# Redesigning a minibinder against a hemerythrin-like protein

The target is a hemerythrin-like domain-containing protein from the Telluria group.

Target sequence: MQPLPPTSQDQLDQLHEHLFGMIDALLAQPASSFGAAYHRLVAAIEQDFRHEEQWMDSCHCAGAHQHREQHARMQAGLHHAASALEQGNAAPARQAAAALREWLPFHIATQDQHLLLALRRAVAS

Starting binder: MKKKKKYKKALKKFKKLAKKFEKNPDALTPEDLDELDRLIFFLLMYGPDFGDDFDLTILFRKLVKKLAQ

Computed backbone of the complex, before any changes:
Amino acid sequence: MQPLPPTSQDQLDQLHEHLFGMIDALLAQPASSFGAAYHRLVAAIEQDFRHEEQWMDSCHCAGAHQHREQHARMQAGLHHAASALEQGNAAPARQAAAALREWLPFHIATQDQHLLLALRRAVAS
Amino acid sequence: MKKKKKYKKALKKFKKLAKKFEKNPDALTPEDLDELDRLIFFLLMYGPDFGDDFDLTILFRKLVKKLAQ
């Protein structure tokens, strides 16, 4: 599947709204379905990061290395918690989801906002 | 414990950068923001272990709210 064209604030907002909904639902879930929901959340986060990184490449965004490093750090934390979950220990995954819930707004307000501005400038030229 | 000492150092750094931001949001460099990202991730992952969850969350949400302005 081809990445979405750069520049749509609405598309990014919809992706993020969906992610927040998934995180909130997961954090409220005490049930036996937590593991599957966590893995779906990790997959959705990774897809969001891939779309952003493709957008960074399309506009040669300044600071792309730093933005990719932040994605890699969060992904590493999520995967570490997934390993514990697969061994029957859900506590690290619940903690990682809670951390993601607080981290994602910061990431959006800094790195993703910078990306959106770079995409808008690339389209306007 | 090395982990608890590392956590306290990170929290001190975070509070210093957050205070710098409160005084002048434009004073934070891209390197400062990347350091905040690294500190926030580390602190959020280990905060429950050291009983600082609610205080840290309040500080972080205040920072994010100001950034969104």
């Amino acid at each position: 599947m081809q990445p979405l064209p750069p520049t749509s604030q609405d598309q990014l907002d919809q992706l993020h709204e969906h992610l927040f909904g998934m995180i909130d639902a997961l954090l409220a879930q005490p049930a036996s379905s937590f593991g599957a929901a966590y893995h779906r959340l990790v997959a959705a986060i990774e897809q969001d990061f891939r779309h952003e990184e493709q957008w960074m490449d399309s506009c040669h965004c300044a600071g792309a290395h730093q933005h990719r490093e932040q994605h890699a750090r969060m992904q590493a934390g999520l995967h570490h918690a997934a390993s514990a979950l697969e061994q029957g220990n859900a506590a690290p995954a619940r903690q990682a989801a809670a951390a993601l819930r607080e981290w994602l707004p910061f990431h959006i307000a800094t790195q993703d906002q910078h990306l959106l501005l770079a995409l808008r400038r690339a389209v306007a030229s | 414990m090395k982990k608890k000492k590392k956590y306290k150092k990170a929290l001190k750094k975070f509070k210093k950068l957050a205070k710098k931001f409160e005084k002048n949001p434009d004073a934070l460099t891209p390197e400062d923001l990347d350091e905040l990202d690294r500190l926030i991730f580390f602190l959020l992952m280990y905060g429950p272990d050291f009983g600082d969850d609610f205080d840290l969350t309040i500080l972080f949400r205040k920072l994010v709210k100001k950034l969104a302005q």

All structures and binding outcomes here are predictions, with no measurements behind them.

## Design 1: L33->I and T57->S

The binder's L33 grazes the target's F106 and T110, while T57 rests against target E102. Together, the substitutions worsen predicted binding, so the starting design stays. I33 settles against T110 and the smaller S57 hardly reaches E102, modest shifts that do not clearly explain the loss.

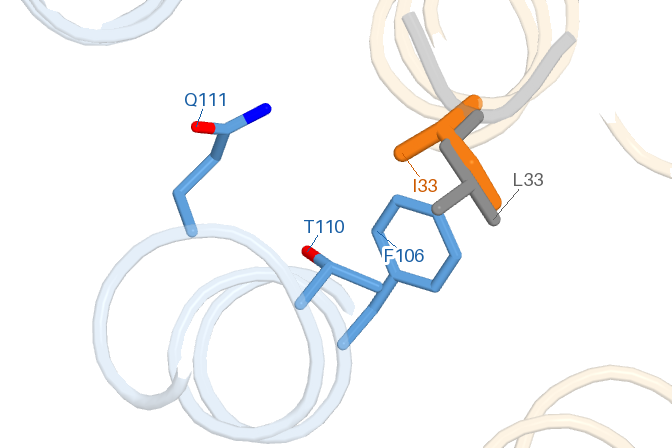
L33->I beside target F106, T110 and Q111, with the old side chain gray, the new one orange and target residues blue. Throughout, dashed lines are the polar contacts of just the one model drawn; the discussion ignores those that don't recur across predictions.

## Design 2: A68->R

A68, in the binder's third helix, has no lasting contact with the target. When arginine replaces it, predicted binding improves greatly, making this the best design so far. R68 forms a salt bridge with target D13, and binder L67 gains contact with target A109. The long, positive side chain likely exploits a charge that alanine cannot reach.

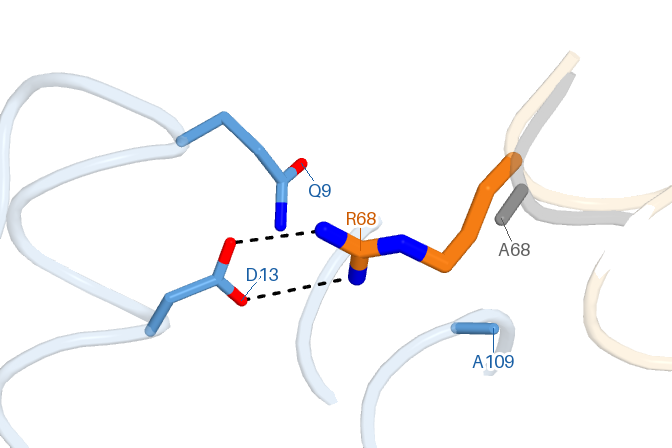
A68->R with target Q9, D13 and A109.

## Design 3: E31->D and D37->E

In the binder's second helix, E31 has no steady partner. D37 touches the target's Q70 and F106, hydrogen-bonds to W103 and forms a salt bridge with R73. The pair appears to boost modelled binding, and both carry forward.

D31 hydrogen-bonds to target Q66, while E37 trades the old polar links for hydrogen bonds to target H107 and Q111. Glutamate's extra reach may help, though either substitution could be responsible.

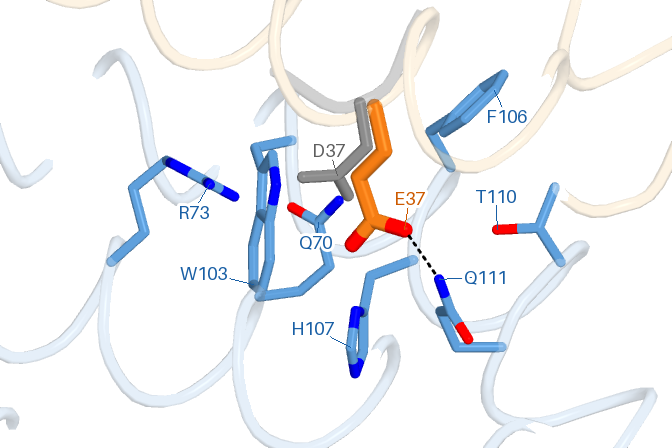
D37->E among target R73, W103, H107 and Q111.

## Design 4: L36->K, E37->P and F41->N

L36 leans on the target's F106, E37 bonds to its H107 and Q111, and F41 lies against its R73 and M74. The predicted consequence is far worse binding, and the set is dropped. No reliable bound arrangement emerges. Proline may disrupt the helix while the other changes remove hydrophobic contact.

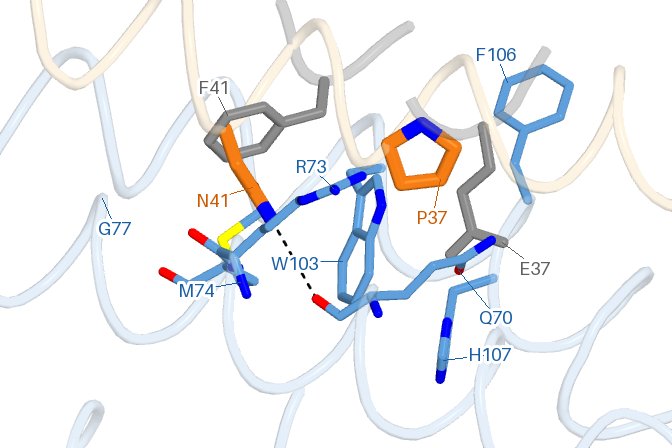
E37->P and F41->N with target R73, M74, W103 and H107.

## Design 5: P30->R, R38->T and F60->V

The binder's P30 and F60 lack stable target contacts, and R38 sits against target R73. With all three substitutions, computed binding improves, and this becomes the best design so far.

R30 hydrogen-bonds to target H114, T38 bonds to target Q70 and R73, and V60 meets target E102. Removing a positive charge beside R73 plausibly eases repulsion, but the contributions cannot be separated.

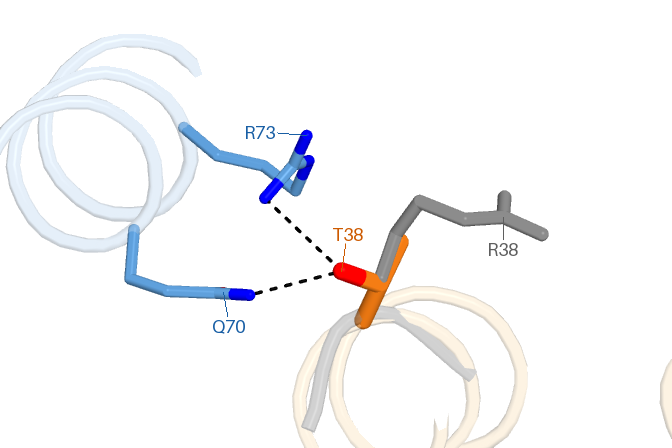
R38->T beside target Q70 and R73.

## Design 6: R30->N and L36->I

R30 hydrogen-bonds to target H114, and L36 touches target F106. The substitutions appear neutral in the prediction and are not kept. Both replacements preserve those interactions, which probably explains the tie.

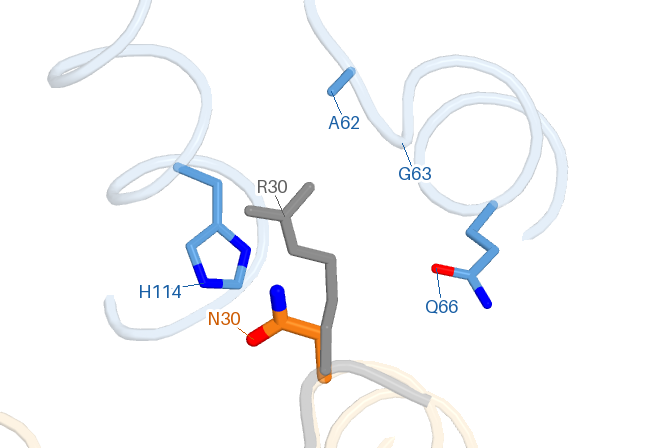
R30->N near target Q66 and H114.

## Design 7: D34->S

D34 touches the target's Q66 and hydrogen-bonds to its Q70 and Q111. The result with serine is about the same predicted binding, so aspartate stays. S34 keeps only the Q70 bonds, suggesting the other contacts are dispensable here.

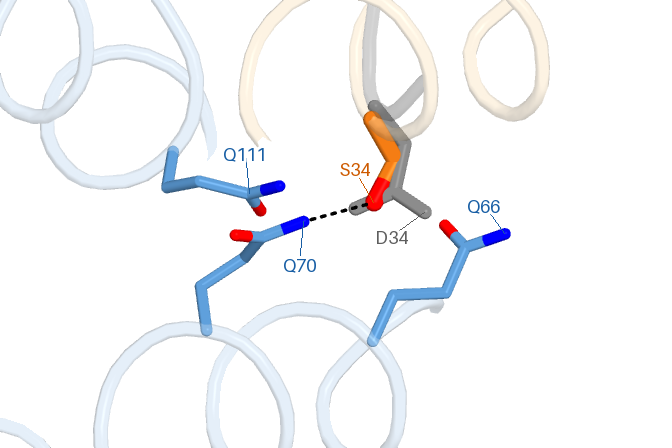
D34->S with target Q66, Q70 and Q111.

## Design 8: M45->A and Y46->N

M45 covers the target's G77, A96 and A99, while Y46 skims its Q95. When both are replaced, modelled binding holds steady, and neither change is adopted. A45 retains just a backbone hydrogen bond to Q95. Binder F41 picks up target G77, A99 and W103, perhaps compensating.

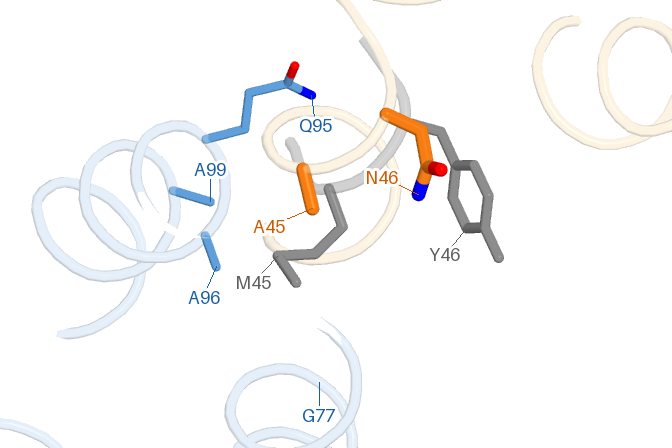
M45->A and Y46->N with target G77, Q95, A96 and A99.

## Design 9: L36->M, T38->S and V64->Q

L36 contacts target F106, T38 bonds to target Q70 and R73, and V64 rests on target P105 and F106. The trio appears to compromise predicted binding and is discarded.

The new residues keep those partners, but binder L63 loses F106. Polar glutamine may suit this hydrophobic patch poorly, though it is not tested alone.

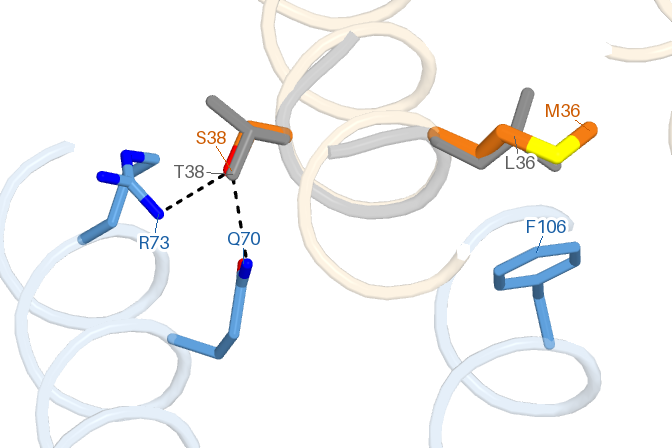
T38->S and L36->M with target Q70, R73 and F106.

## Design 10: M45->K

M45 lies across the target's G77, A96 and A99. The computed effect of lysine is negligible, and methionine remains. K45 only brushes the surface, again suggesting that close packing here is optional.

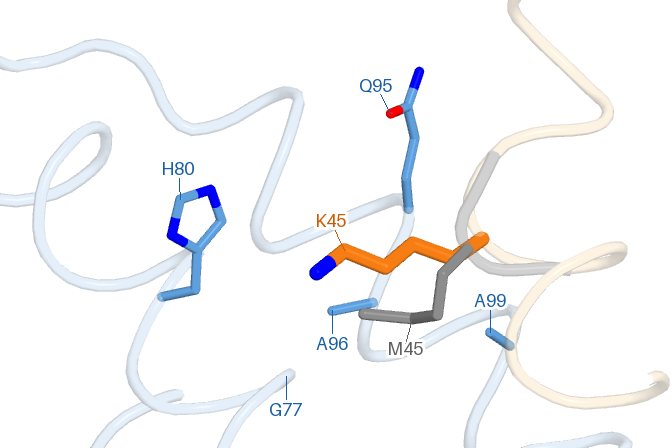
M45->K near target G77, H80, Q95 and A99.

## Design 11: D34->N, T38->S and R61->K

D34 and T38 both hydrogen-bond to target Q70, and R61 forms a salt bridge with target E102. When these substitutions enter the best design so far, predicted binding is level, so they are left out. N34 and S38 preserve the hydrogen bonds, which may be enough even though K61 scarcely reaches E102.

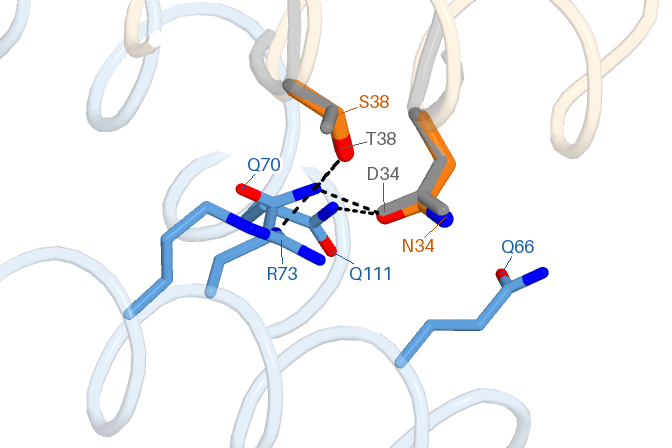
D34->N and T38->S with target Q66, Q70, R73 and Q111.

## Design 12: L36->M and M45->K

L36 meets target F106, and M45 spans target G77, A96 and A99. The pair looks neutral for modelled binding and is set aside. M36 keeps F106, while K45 makes only glancing contact. Binder L63 again loses F106, so that loss alone seems unlikely to explain design 9.

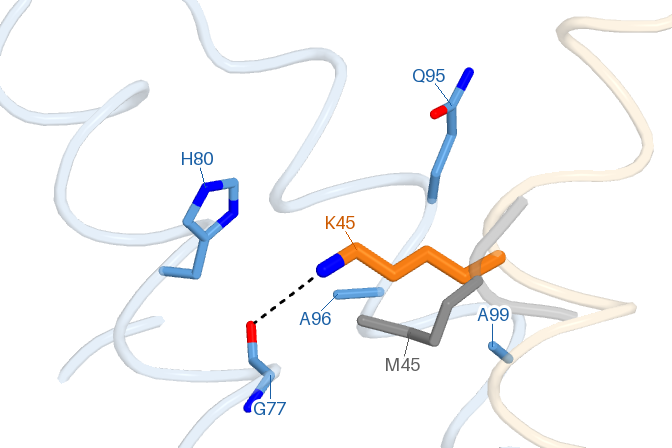
M45->K beside target G77, H80, A96 and A99.

## Design 13: T57->S

T57, in the binder's third helix, touches target E102. The outcome for serine alone is essentially unchanged predicted binding, and threonine stays. S57 still contacts E102, so the methyl group seems unnecessary in this background.

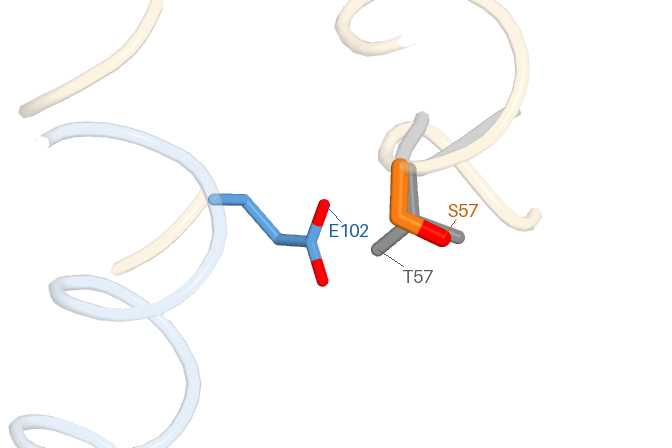
T57->S beside target E102.

## Design 14: F41->N

F41 presses its ring against the target's R73 and M74. When asparagine takes its place, predicted binding declines sharply, and the change is rejected.

N41 makes only faint contacts, and binder D31, L33 and D34 also lose interactions. A small polar residue probably cannot replace the hydrophobic bulk that seats this helix.

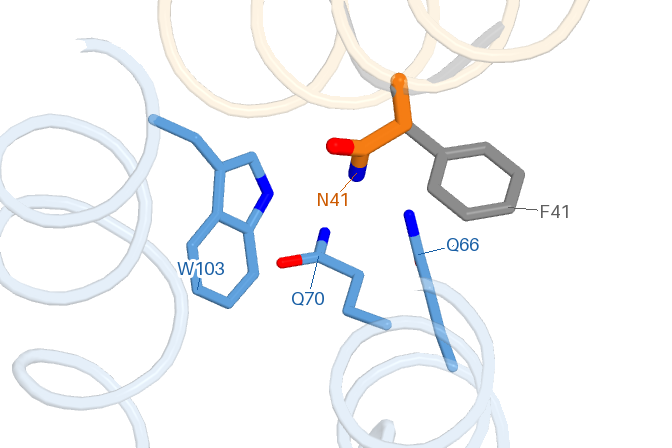
F41->N with target Q66, Q70 and W103, the old binder laid onto the new pose.

## Design 15: D34->S and V64->K

D34 bonds to target Q70 and Q111, while V64 sits on target P105 and F106. The pair appears to damage computed binding severely and is dropped.

K64 keeps both neighbors and even adds a salt bridge to target E102, while binder L33 loses target T110. Since D34->S alone is neutral, suspicion falls on placing a charge against the hydrophobic patch, although a combined effect is possible.

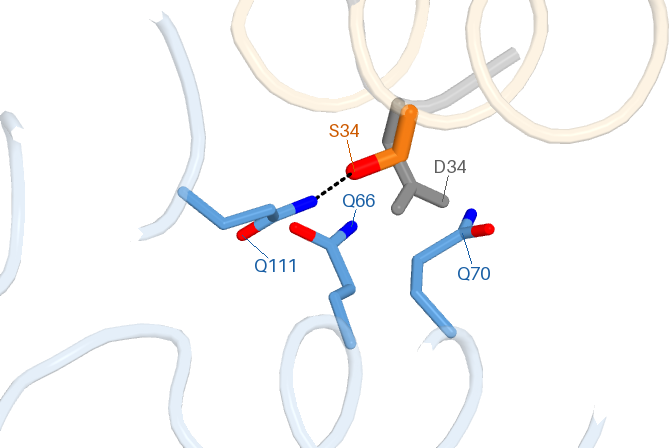
D34->S among target Q66, Q70 and Q111.

## Design 16: F41->I, G47->Q and R61->K

F41 contacts target R73 and M74, G47 grazes target Q95, and R61 pairs with target E102. The net prediction is that binding holds, and none is carried forward.

I41 keeps both partners and adds target W103, Q47 has no regular partner, and K61 maintains the salt bridge. Position 41 seems to need hydrophobic bulk more than an aromatic ring.

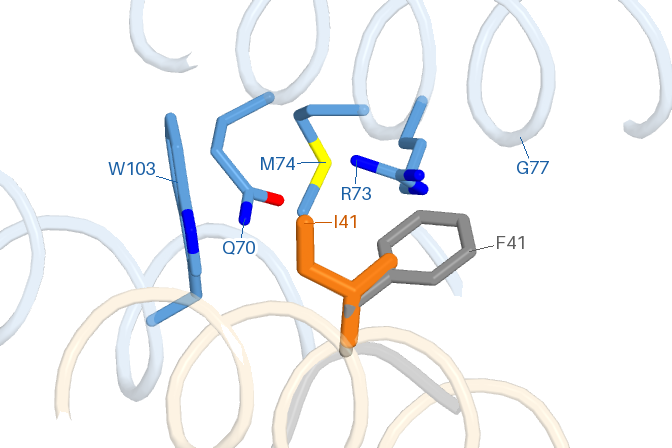
F41->I with target R73, M74 and W103.

## Design 17: E37->L

E37 nestles among the target's Q70, W103 and F106, hydrogen-bonding to its H107 and Q111. When leucine is introduced, predicted binding falls steeply, so glutamate stays. The binder has no dependable placement on the target. Leucine's side chain cannot hydrogen-bond, which suggests that polar links here anchor the interface.

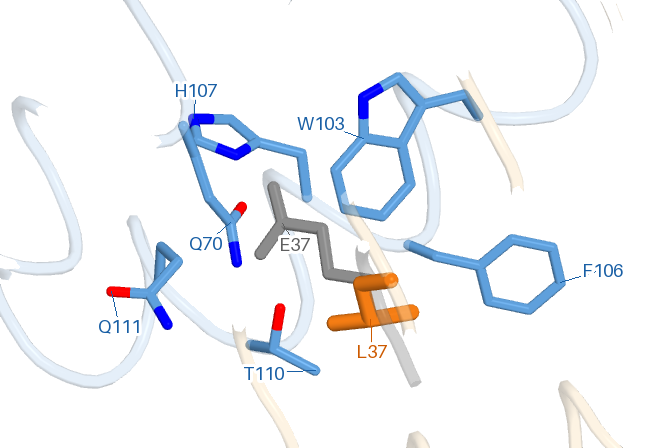
E37->L among target W103, F106, H107 and Q111.

## Design 18: L33->I

L33 rests against target T110. Isoleucine appears neutral for predicted binding and is not adopted. I33 keeps T110 and adds target F106, so either hydrophobic shape seems acceptable. Both substitutions from design 1 are thus tolerated singly in this later background.

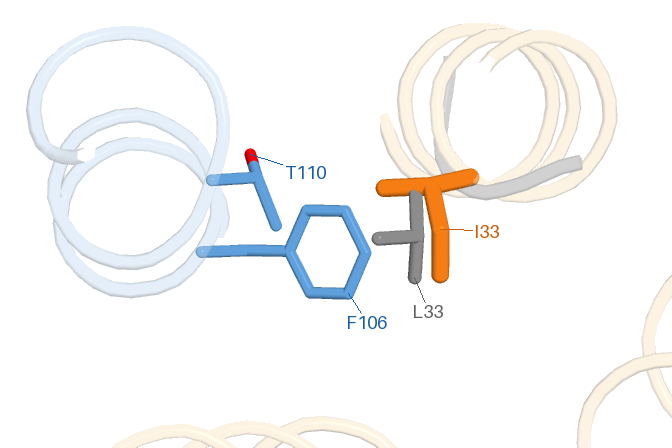
L33->I beside target F106 and T110.

## Design 19: L44->A

L44 touches the target's A99 and E102, and its backbone bonds to target Q95. The modelled result of trimming it is similar binding, and leucine stays. A44 still meets A99 and E102. Binder R61 loses its salt bridge to E102, but binder T57 gains a hydrogen bond there, possibly offsetting the loss.

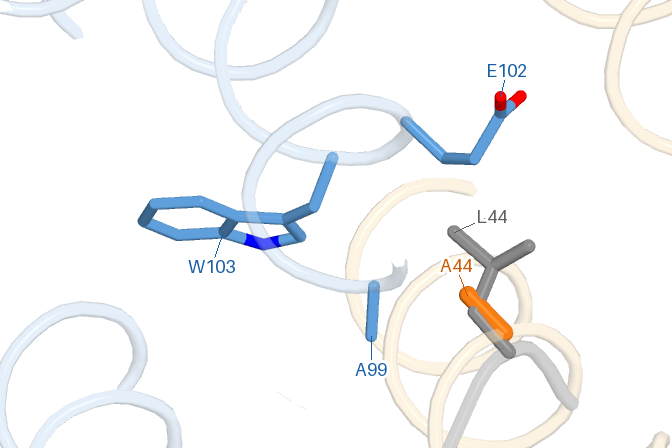
L44->A with target A99, E102 and W103.

## The overall best design

Design 5 is the best overall, with far better predicted binding than the start. It carries P30->R, E31->D, D37->E, R38->T, F60->V and A68->R.

Final binder: MKKKKKYKKALKKFKKLAKKFEKNPDALTRDDLDELETLIFFLLMYGPDFGDDFDLTILVRKLVKKLRQ

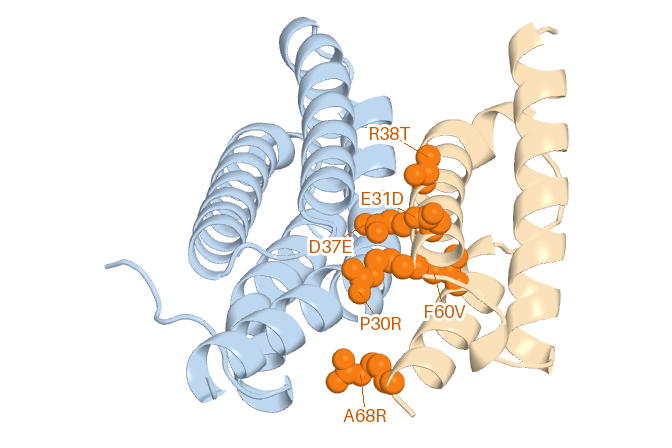
The final complex, with the target pale blue, the binder pale orange and side chains that differ from the start as orange spheres.

## What this target wants

On the binder's second helix, the predictions favor glutamate at 37, reaching target H107 and Q111, and a sizeable hydrophobe at 41, phenylalanine or isoleucine, against target R73 and M74. Hydrogen-bonding residues at binder positions 30, 31, 34 and 38 surround these anchors, though their individual worth is less certain.

On the third helix, they favor arginine at 68 facing target D13, the only gain traced to a single substitution, and apparently nonpolar valine at 64 against target P105 and F106. Binder positions 36, 44, 45 and 61 tolerate some variation.

The predictions argue against leucine at 37 and asparagine at 41. Combined substitutions also cast doubt on proline at 37 and on polar or charged residues at 64, even when they offer a new salt bridge.